Client: The target is endoribonuclease YbeY from unclassified Candidatus Gracilibacteria: MFNYTLVSKPSFVFDENILKSIFENISKKIKKNQSGNINIVFLDSQEVRDLNKNYRGIDKTTDVLSFHYHENFKNFEKYDTVGEVVLNEEKIFSQALDYGITPEKEFFNLVIHSVLHILGYDHETNEDYKEMYSIESELWFEIFGEEKV

The starting nanobody is: EVQLVESGGGLVQPGGSLRLSCAASGFTFSRYPMGWFRQAPGQEREFVALIRWSGGRTDYSDSAKGRFTISRDNAKNTVYLQMNSLKPEDTGVYFCAAMLSALLPGLSRLYAYWGQGTQVTVSS

Folding the sequences together gives this model.
Amino acid sequence: MFNYTLVSKPSFVFDENILKSIFENISKKIKKNQSGNINIVFLDSQEVRDLNKNYRGIDKTTDVLSFHYHENFKNFEKYDTVGEVVLNEEKIFSQALDYGITPEKEFFNLVIHSVLHILGYDHETNEDYKEMYSIESELWFEIFGEEKV
Amino acid sequence: EVQLVESGGGLVQPGGSLRLSCAASGFTFSRYPMGWFRQAPGQEREFVALIRWSGGRTDYSDSAKGRFTISRDNAKNTVYLQMNSLKPEDTGVYFCAAMLSALLPGLSRLYAYWGQGTQVTVSS
């Protein structure tokens, strides 16, 4: 199971027990090695834009960026940082409003999405998109007891 | 208790050199990217250099590139800043800092721990 570290705090309240449950459920559902620490970092739109430009060559902001420092997560210690989840707080608020959900739920949605990317899931093809969305939807139901929005 | 203690500051003439040290305690040093910042009077803290966990990857500000070298000794829990070809504009208080993230090294709010600073004065 990945450990996580909150490097910065968002302006909205969230239940950290649910965040722990997300990592627990990902560990149970995904049969890939998951040792080490994932940093969770909240940034503003410009800071995310700067990262996206520097790492991806794309001079645009986005809602989440995922970083992995290894191709496999076997035999890392609990506090060895192996990846980072970067969240755009402004996008969390705007997307939560558009979807009619709380910022907390949108945050959890993006964390699940980002950790799956770190584990090597993508959406380059329609088949990859469908697989990833199915996994996300199953995780959401297992954690919240409701269908994913 | 986490402590970062800088040393090696002082008065030096333009073109001179100084070597700063930062002794770390109270945390697992090898798990933190380590950085140096500086602050002139009336100015915001300015990023100088960052070195990642193993010391193989470094980042420098434009003003530091080619003149300053950051290094670390994980066995001694110490990070260093070798400053060569010093200029009056390098004058300020130099702070050692420990970062949780390896991203955006210039973003001071992503650093978990800060030292008290050491004064560097470059003057004739």
């Amino acid at each position: 199971m990945f450990n996580y570290t909150l490097v910065s705090k968002p302006s909205f309240v969230f239940d950290e027990n649910i965040l722990k449950s997300i990592f627990e459920n990902i560990s149970k559902k995904i049969k890939k090695n998951q040792s080490g620490n994932i940093n969770i970092v909240f940034l503003d739109s410009q800071e995310v834009r700067d990262l996206n430009k520097n790492y991806r060559g794309i001079d645009k902001t986005t809602d989440v960026l995922s970083f992995h420092y290894h191709e496999n997560f076997k035999n890392f210690e609990k506090y060895d940082t192996v990846g980072e989840v970067v969240l755009n707080e402004e996008k969390i608020f705007s997307q939560a409003l558009d979807y009619g959900i709380t910022p907390e739920k949108e945050f959890f949605n993006l964390v699940i999405h980002s950790v799956l990317h770190i584990l090597g899931y993508d959406h380059e093809t329609n088949e990859d998109y469908k697989e990833m969305y199915s996994i996300e939807s199953e995780l959401w139901f297992e954690i919240f007891g409701e269908e994913k929005v | 208790e986490v402590q970062l203690v800088e040393s090696g500051g002082g008065l030096v003439q333009p073109g001179g050199s100084l070597r700063l040290s930062c002794a770390a305690s109270g945390f697992t040093f090898s798990r933190y990217p380590m950085g140096w910042f500086r602050q002139a009077p009336g100015q915001e803290r300015e990023f100088v250099a960052l070195i990642r966990w193993s010391g193989g990857r470094t980042d420098y500000s434009d003003s530091a590139k080619g003149r300053f070298t950051i290094s670390r000794d994980n066995a001694k829990n110490t990070v260093y800043l070798q400053m060569n070809s010093l200029k009056p504009e390098d004058t300020g208080v130099y702070f050692c800092a420990a970062m949780l993230s390896a991203l955006l090294p210039g973003l001071s709010r992503l650093y978990a721990y800060w030292g008290q600073g050491t004064q560097v004065t470059v003057s004739s």

Consultant: All structures and binding effects here are computed predictions, not experimental findings.

Client: Numbering each chain sequentially, the binder's R31, in CDR1, lies against target Y79 and forms a salt bridge with D80. How does R31E fare?

Consultant: Predicted binding is severely impaired, and no reliable pose emerges. The reversed charge probably repels target D80. The starting design remains the reference, our best so far.

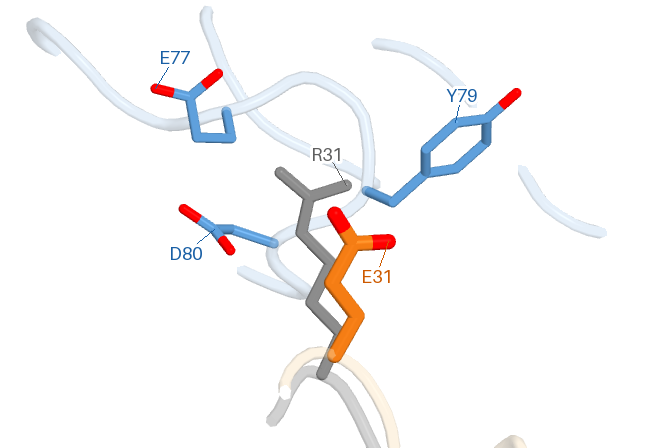
R31E near target E77, Y79 and D80, with the old side chain gray, the new one orange and target residues blue. Only one of the repeated predictions is pictured each time, with dashes for its possible hydrogen bonds; the description keeps to bonds found in a majority of the models.

Client: In CDR3, L103 touches target L51, Y55, F67 and E84. What is your verdict on L103N?

Consultant: Very unfavourable; modelled binding drops sharply. The mutant cannot be placed with confidence, likely because a polar amide suits this largely hydrophobic patch poorly.

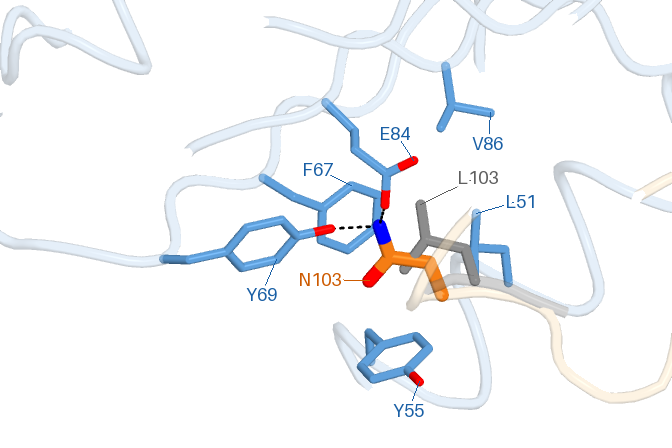
L103N among target L51, Y55, F67 and E84.

Client: S101 in CDR3 hydrogen-bonds to target E84. Does S101D improve recognition?

Consultant: No, predicted recognition is far worse, with no dependable pose. Aspartate presumably removes a hydrogen-bond donor and sets one negative charge beside another.

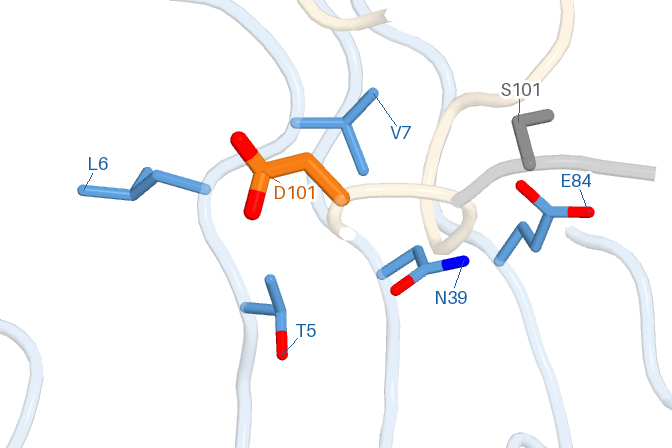
S101D laid onto the reference pose, near target V7, N39 and E84.

Client: How would you characterise S101M, which replaces the same partner of target E84?

Consultant: Greatly impaired binding is predicted, and the pose is uncertain. Methionine lacks the hydroxyl and may be too long for the space.

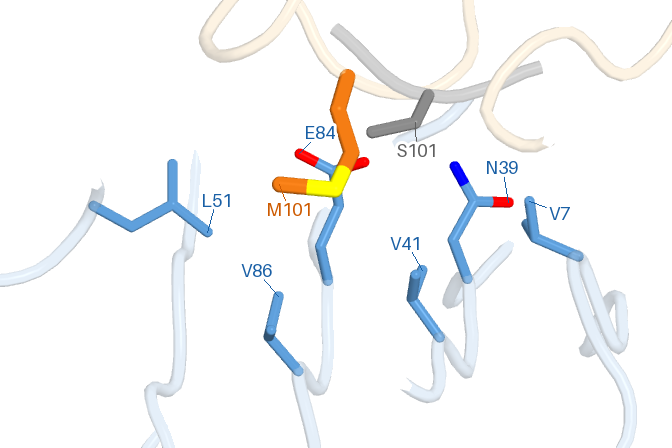
S101M near target V7, N39, V41 and E84.

Client: L107 in CDR3 rests against target E47. Your verdict on L107T?

Consultant: Neutral; expected binding is about flat, so the reference stands. Threonine only grazes target E47, suggesting that leucine's contact contributes little.

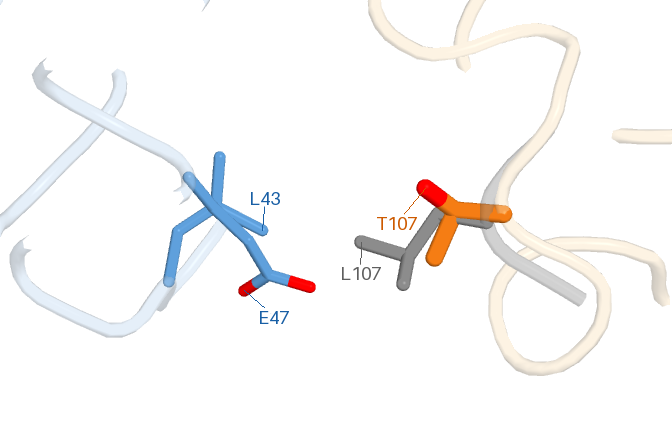
L107T beside target L43 and E47.

Client: L110, also in CDR3, contacts target V41. Does L110V confer better recognition?

Consultant: No, modelled recognition worsens greatly, leaving no trustworthy pose. The shorter valine may fail to reach the hydrophobic surface of that target strand.

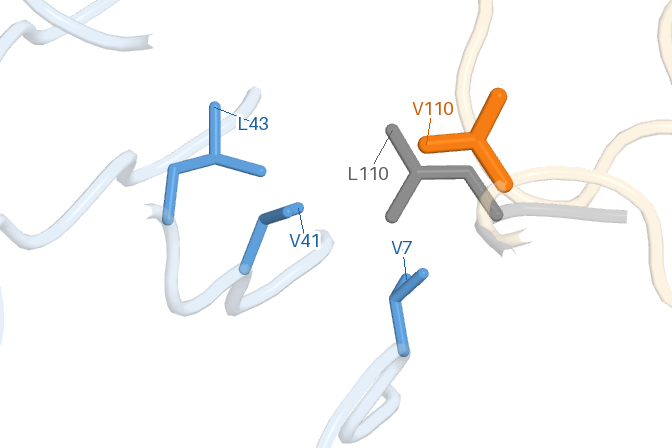
L110V near target V7, V41 and L43.

Client: W53 in CDR2 lies against target Y69 and T81. What is the outcome of W53L?

Consultant: Impaired binding, as predicted by the model. Leucine keeps no lasting target contact, and binder A102 loses its backbone hydrogen bond to target E84. The broad ring may both cover these loop residues and support CDR3.

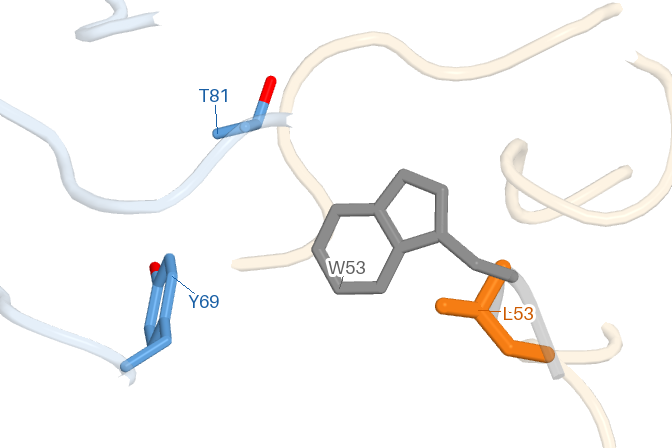
W53L beside target Y69 and T81.

Client: Back to binder L103, amid target L51, Y55, F67 and E84. How do you judge L103Y?

Consultant: Strongly unfavourable; computed binding falls steeply, and no convincing pose remains. Tyrosine is probably too bulky or polar here. The starting design is still the reference.

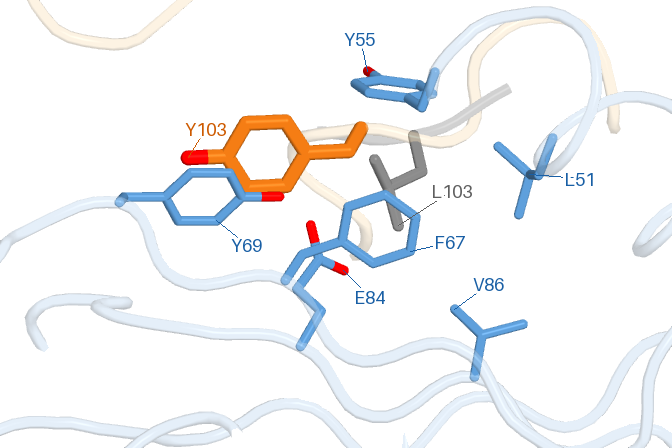
L103Y laid onto the reference pose, among target L51, Y55, F67 and E84.

Client: P33 in CDR1 has no persistent target contact. Does P33A improve recognition?

Consultant: Yes, predicted recognition improves, and this mutant becomes the reference. Alanine makes no persistent contact either, so contacts don't explain the gain. Removing proline might let the loop settle differently.

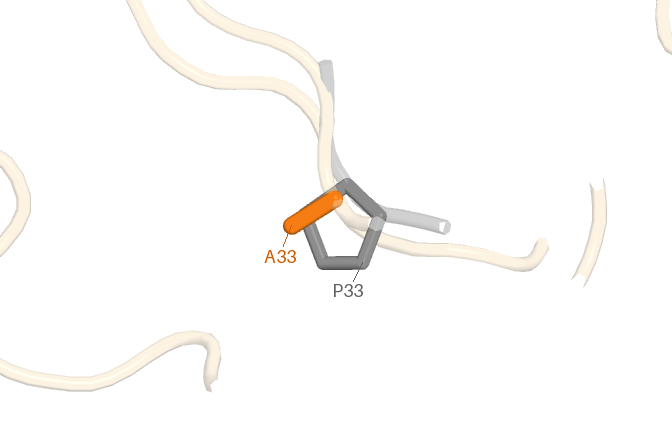
P33A, with no target residue close enough to draw.

Client: On that background, binder L103 meets target L51, Y55, F67 and E84. Characterise L103V.

Consultant: Improved binding is predicted, so L103V joins P33A in the reference. Valine keeps target L51 and F67 and trades Y55 and E84 for V86, while binder L104 gains contact with target D50. Unlike asparagine or tyrosine, it is both compact and nonpolar, which may seat the loop better.

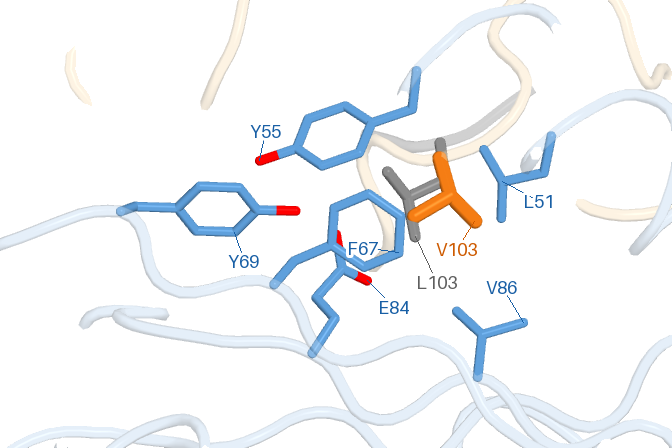
L103V among target L51, Y55, F67, E84 and V86.

Client: What verdict would you give S101T, at the binder serine that hydrogen-bonds to target E84?

Consultant: Neutral; modelled binding hardly moves, and serine stays. Threonine keeps the bond and adds contact with target V7. Given the aspartate and methionine results, a small side chain bearing a hydroxyl seems to be what matters.

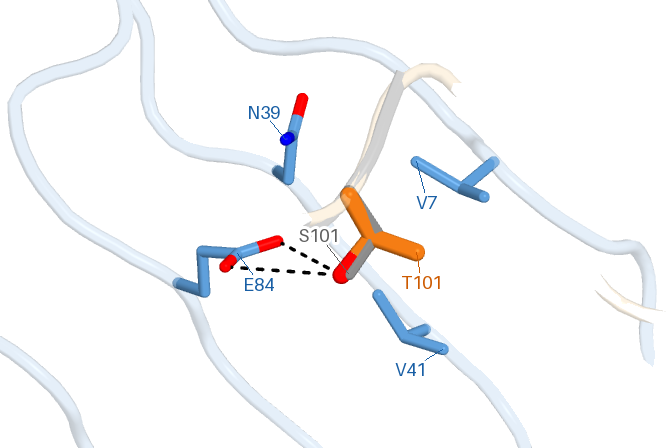
S101T near target V7, N39, V41 and E84.

Client: M99 in CDR3 makes no stable contact with the target. Is recognition better with M99R?

Consultant: Yes, it is predicted to improve, and the reference takes on M99R. Arginine also lacks a stable target contact, though binder S101 now touches target V7. The benefit may be indirect, through loop shape or attraction to this acidic target.

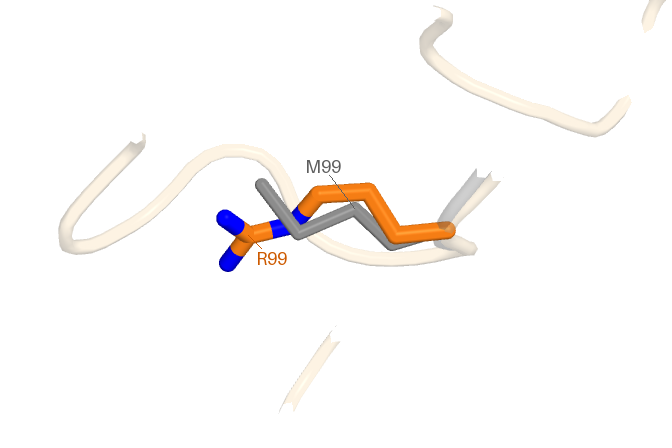
M99R, with no target residue near enough to show.

Client: Binder L107 leans on target E47. How does L107F affect binding?

Consultant: Predicted binding is impaired, so leucine stays. Phenylalanine still touches target E47, and the contacts offer no clear cause. Since the smaller threonine is tolerated, the ring's bulk may be awkward.

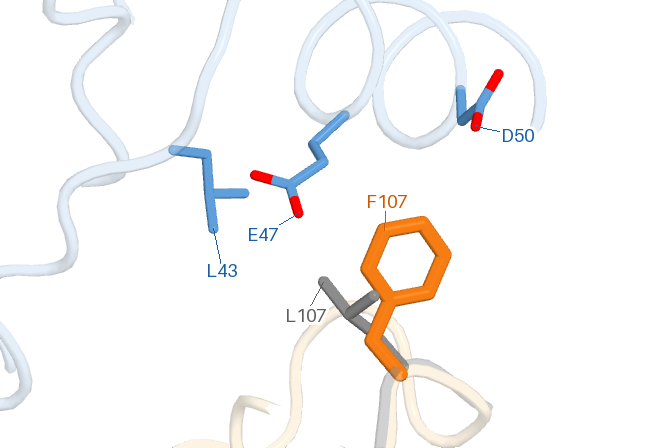
L107F near target L43, E47 and D50.

Client: L104 in CDR3 sits against the target's helical E47, D50 and L51. Your verdict on L104F?

Consultant: Neutral; computed binding is roughly level, and the reference is unchanged. Phenylalanine keeps target E47 and D50 but not L51. Binder V103 also loses target L51, while gaining packing and a backbone hydrogen bond with E84, and binder R109 hydrogen-bonds to the backbone of target F42. The gains and losses plausibly cancel.

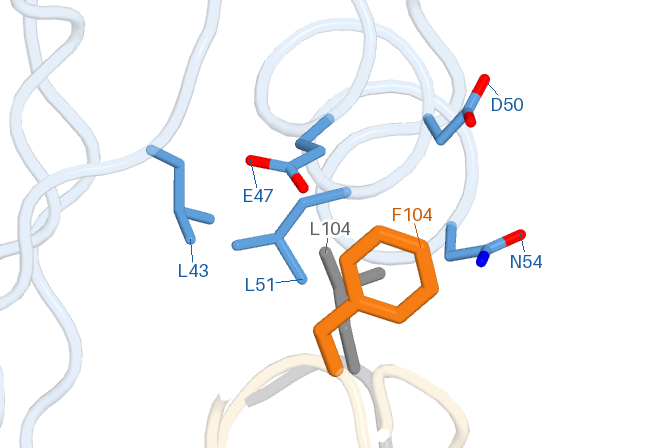
L104F beside target E47, D50, L51 and N54.

Client: Binder W53 covers target Y69 and T81. Does W53H confer improved recognition?

Consultant: No, expected recognition is much worse, and tryptophan stays. Histidine holds target T81 but loses Y69. Like leucine, it is probably too small to span both.

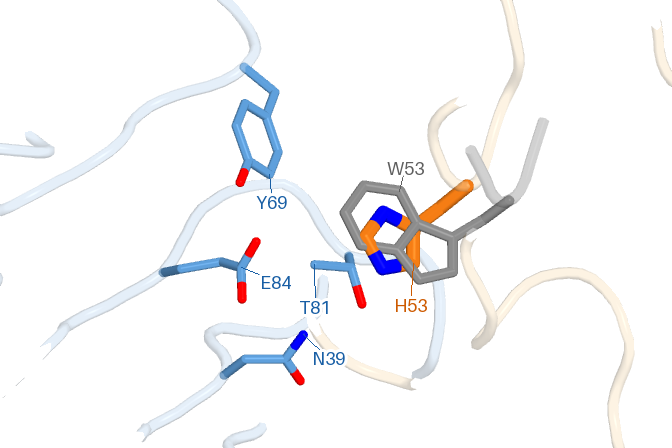
W53H near target N39, Y69, T81 and E84.

Client: In the current reference, binder R31 touches only target Y79. Characterise R31Q.

Consultant: Essentially unchanged binding is predicted, so arginine stays. Glutamine keeps target Y79 and hydrogen-bonds to T5, while binder W53 gains contact with target E84. Positive charge appears dispensable on this background, hinting that glutamate's problem is its negative charge.

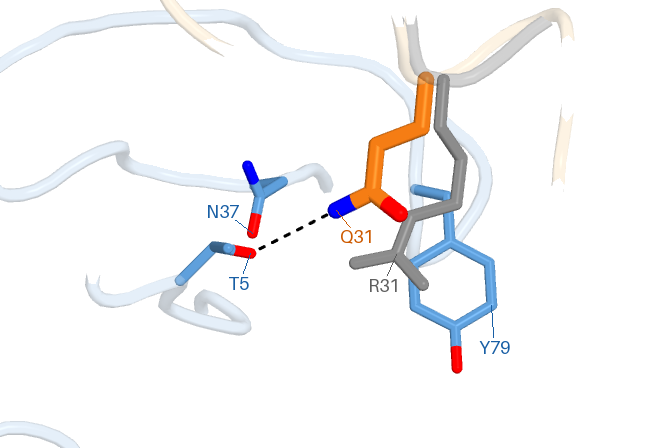
R31Q near target T5, N37 and Y79.

Client: Which design is best overall?

Consultant: The mutant with the replacements P33A, M99R and L103V, predicted to bind far better than the start and modelled with a confident interface: EVQLVESGGGLVQPGGSLRLSCAASGFTFSRYAMGWFRQAPGQEREFVALIRWSGGRTDYSDSAKGRFTISRDNAKNTVYLQMNSLKPEDTGVYFCAARLSAVLPGLSRLYAYWGQGTQVTVSS

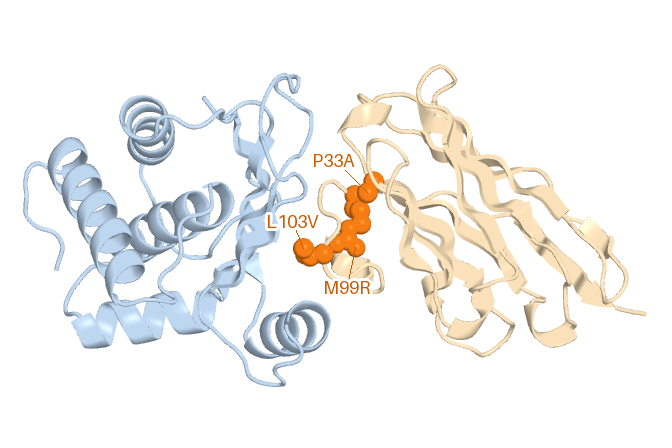
The whole final complex, with the target pale blue, the binder pale orange and the side chains of P33A, M99R and L103V as orange spheres.

Client: What does this target want from a binder?

Consultant: The predictions favour a CDR3 that combines hydrogen bonds to the target's strands with closely fitted hydrophobic packing. The backbones of binder L100 and A102 bond to target N39 and E84 respectively, and position 101 needs a small hydroxyl side chain, serine or threonine, for that same E84. At binder 103, valine does best of those tried, against target L51, F67 and V86. Leucine is preferred at binder 110, which ends up against target L43.

Along the target's helix, binder 104 accepts leucine or phenylalanine, 107 accepts leucine or threonine, and R109 forms a salt bridge with target E47. Outside CDR3, the predictions favour tryptophan at 53 across target Y69 and T81, and arginine or glutamine at 31 against target Y79. Binder A33 and R99 show that positions without steady contacts can matter too.

They argue against acidic residues at binder 31 or 101, a long side chain at 101, polar or bulky ones at 103, phenylalanine at 107, and shrinking either W53 or L110.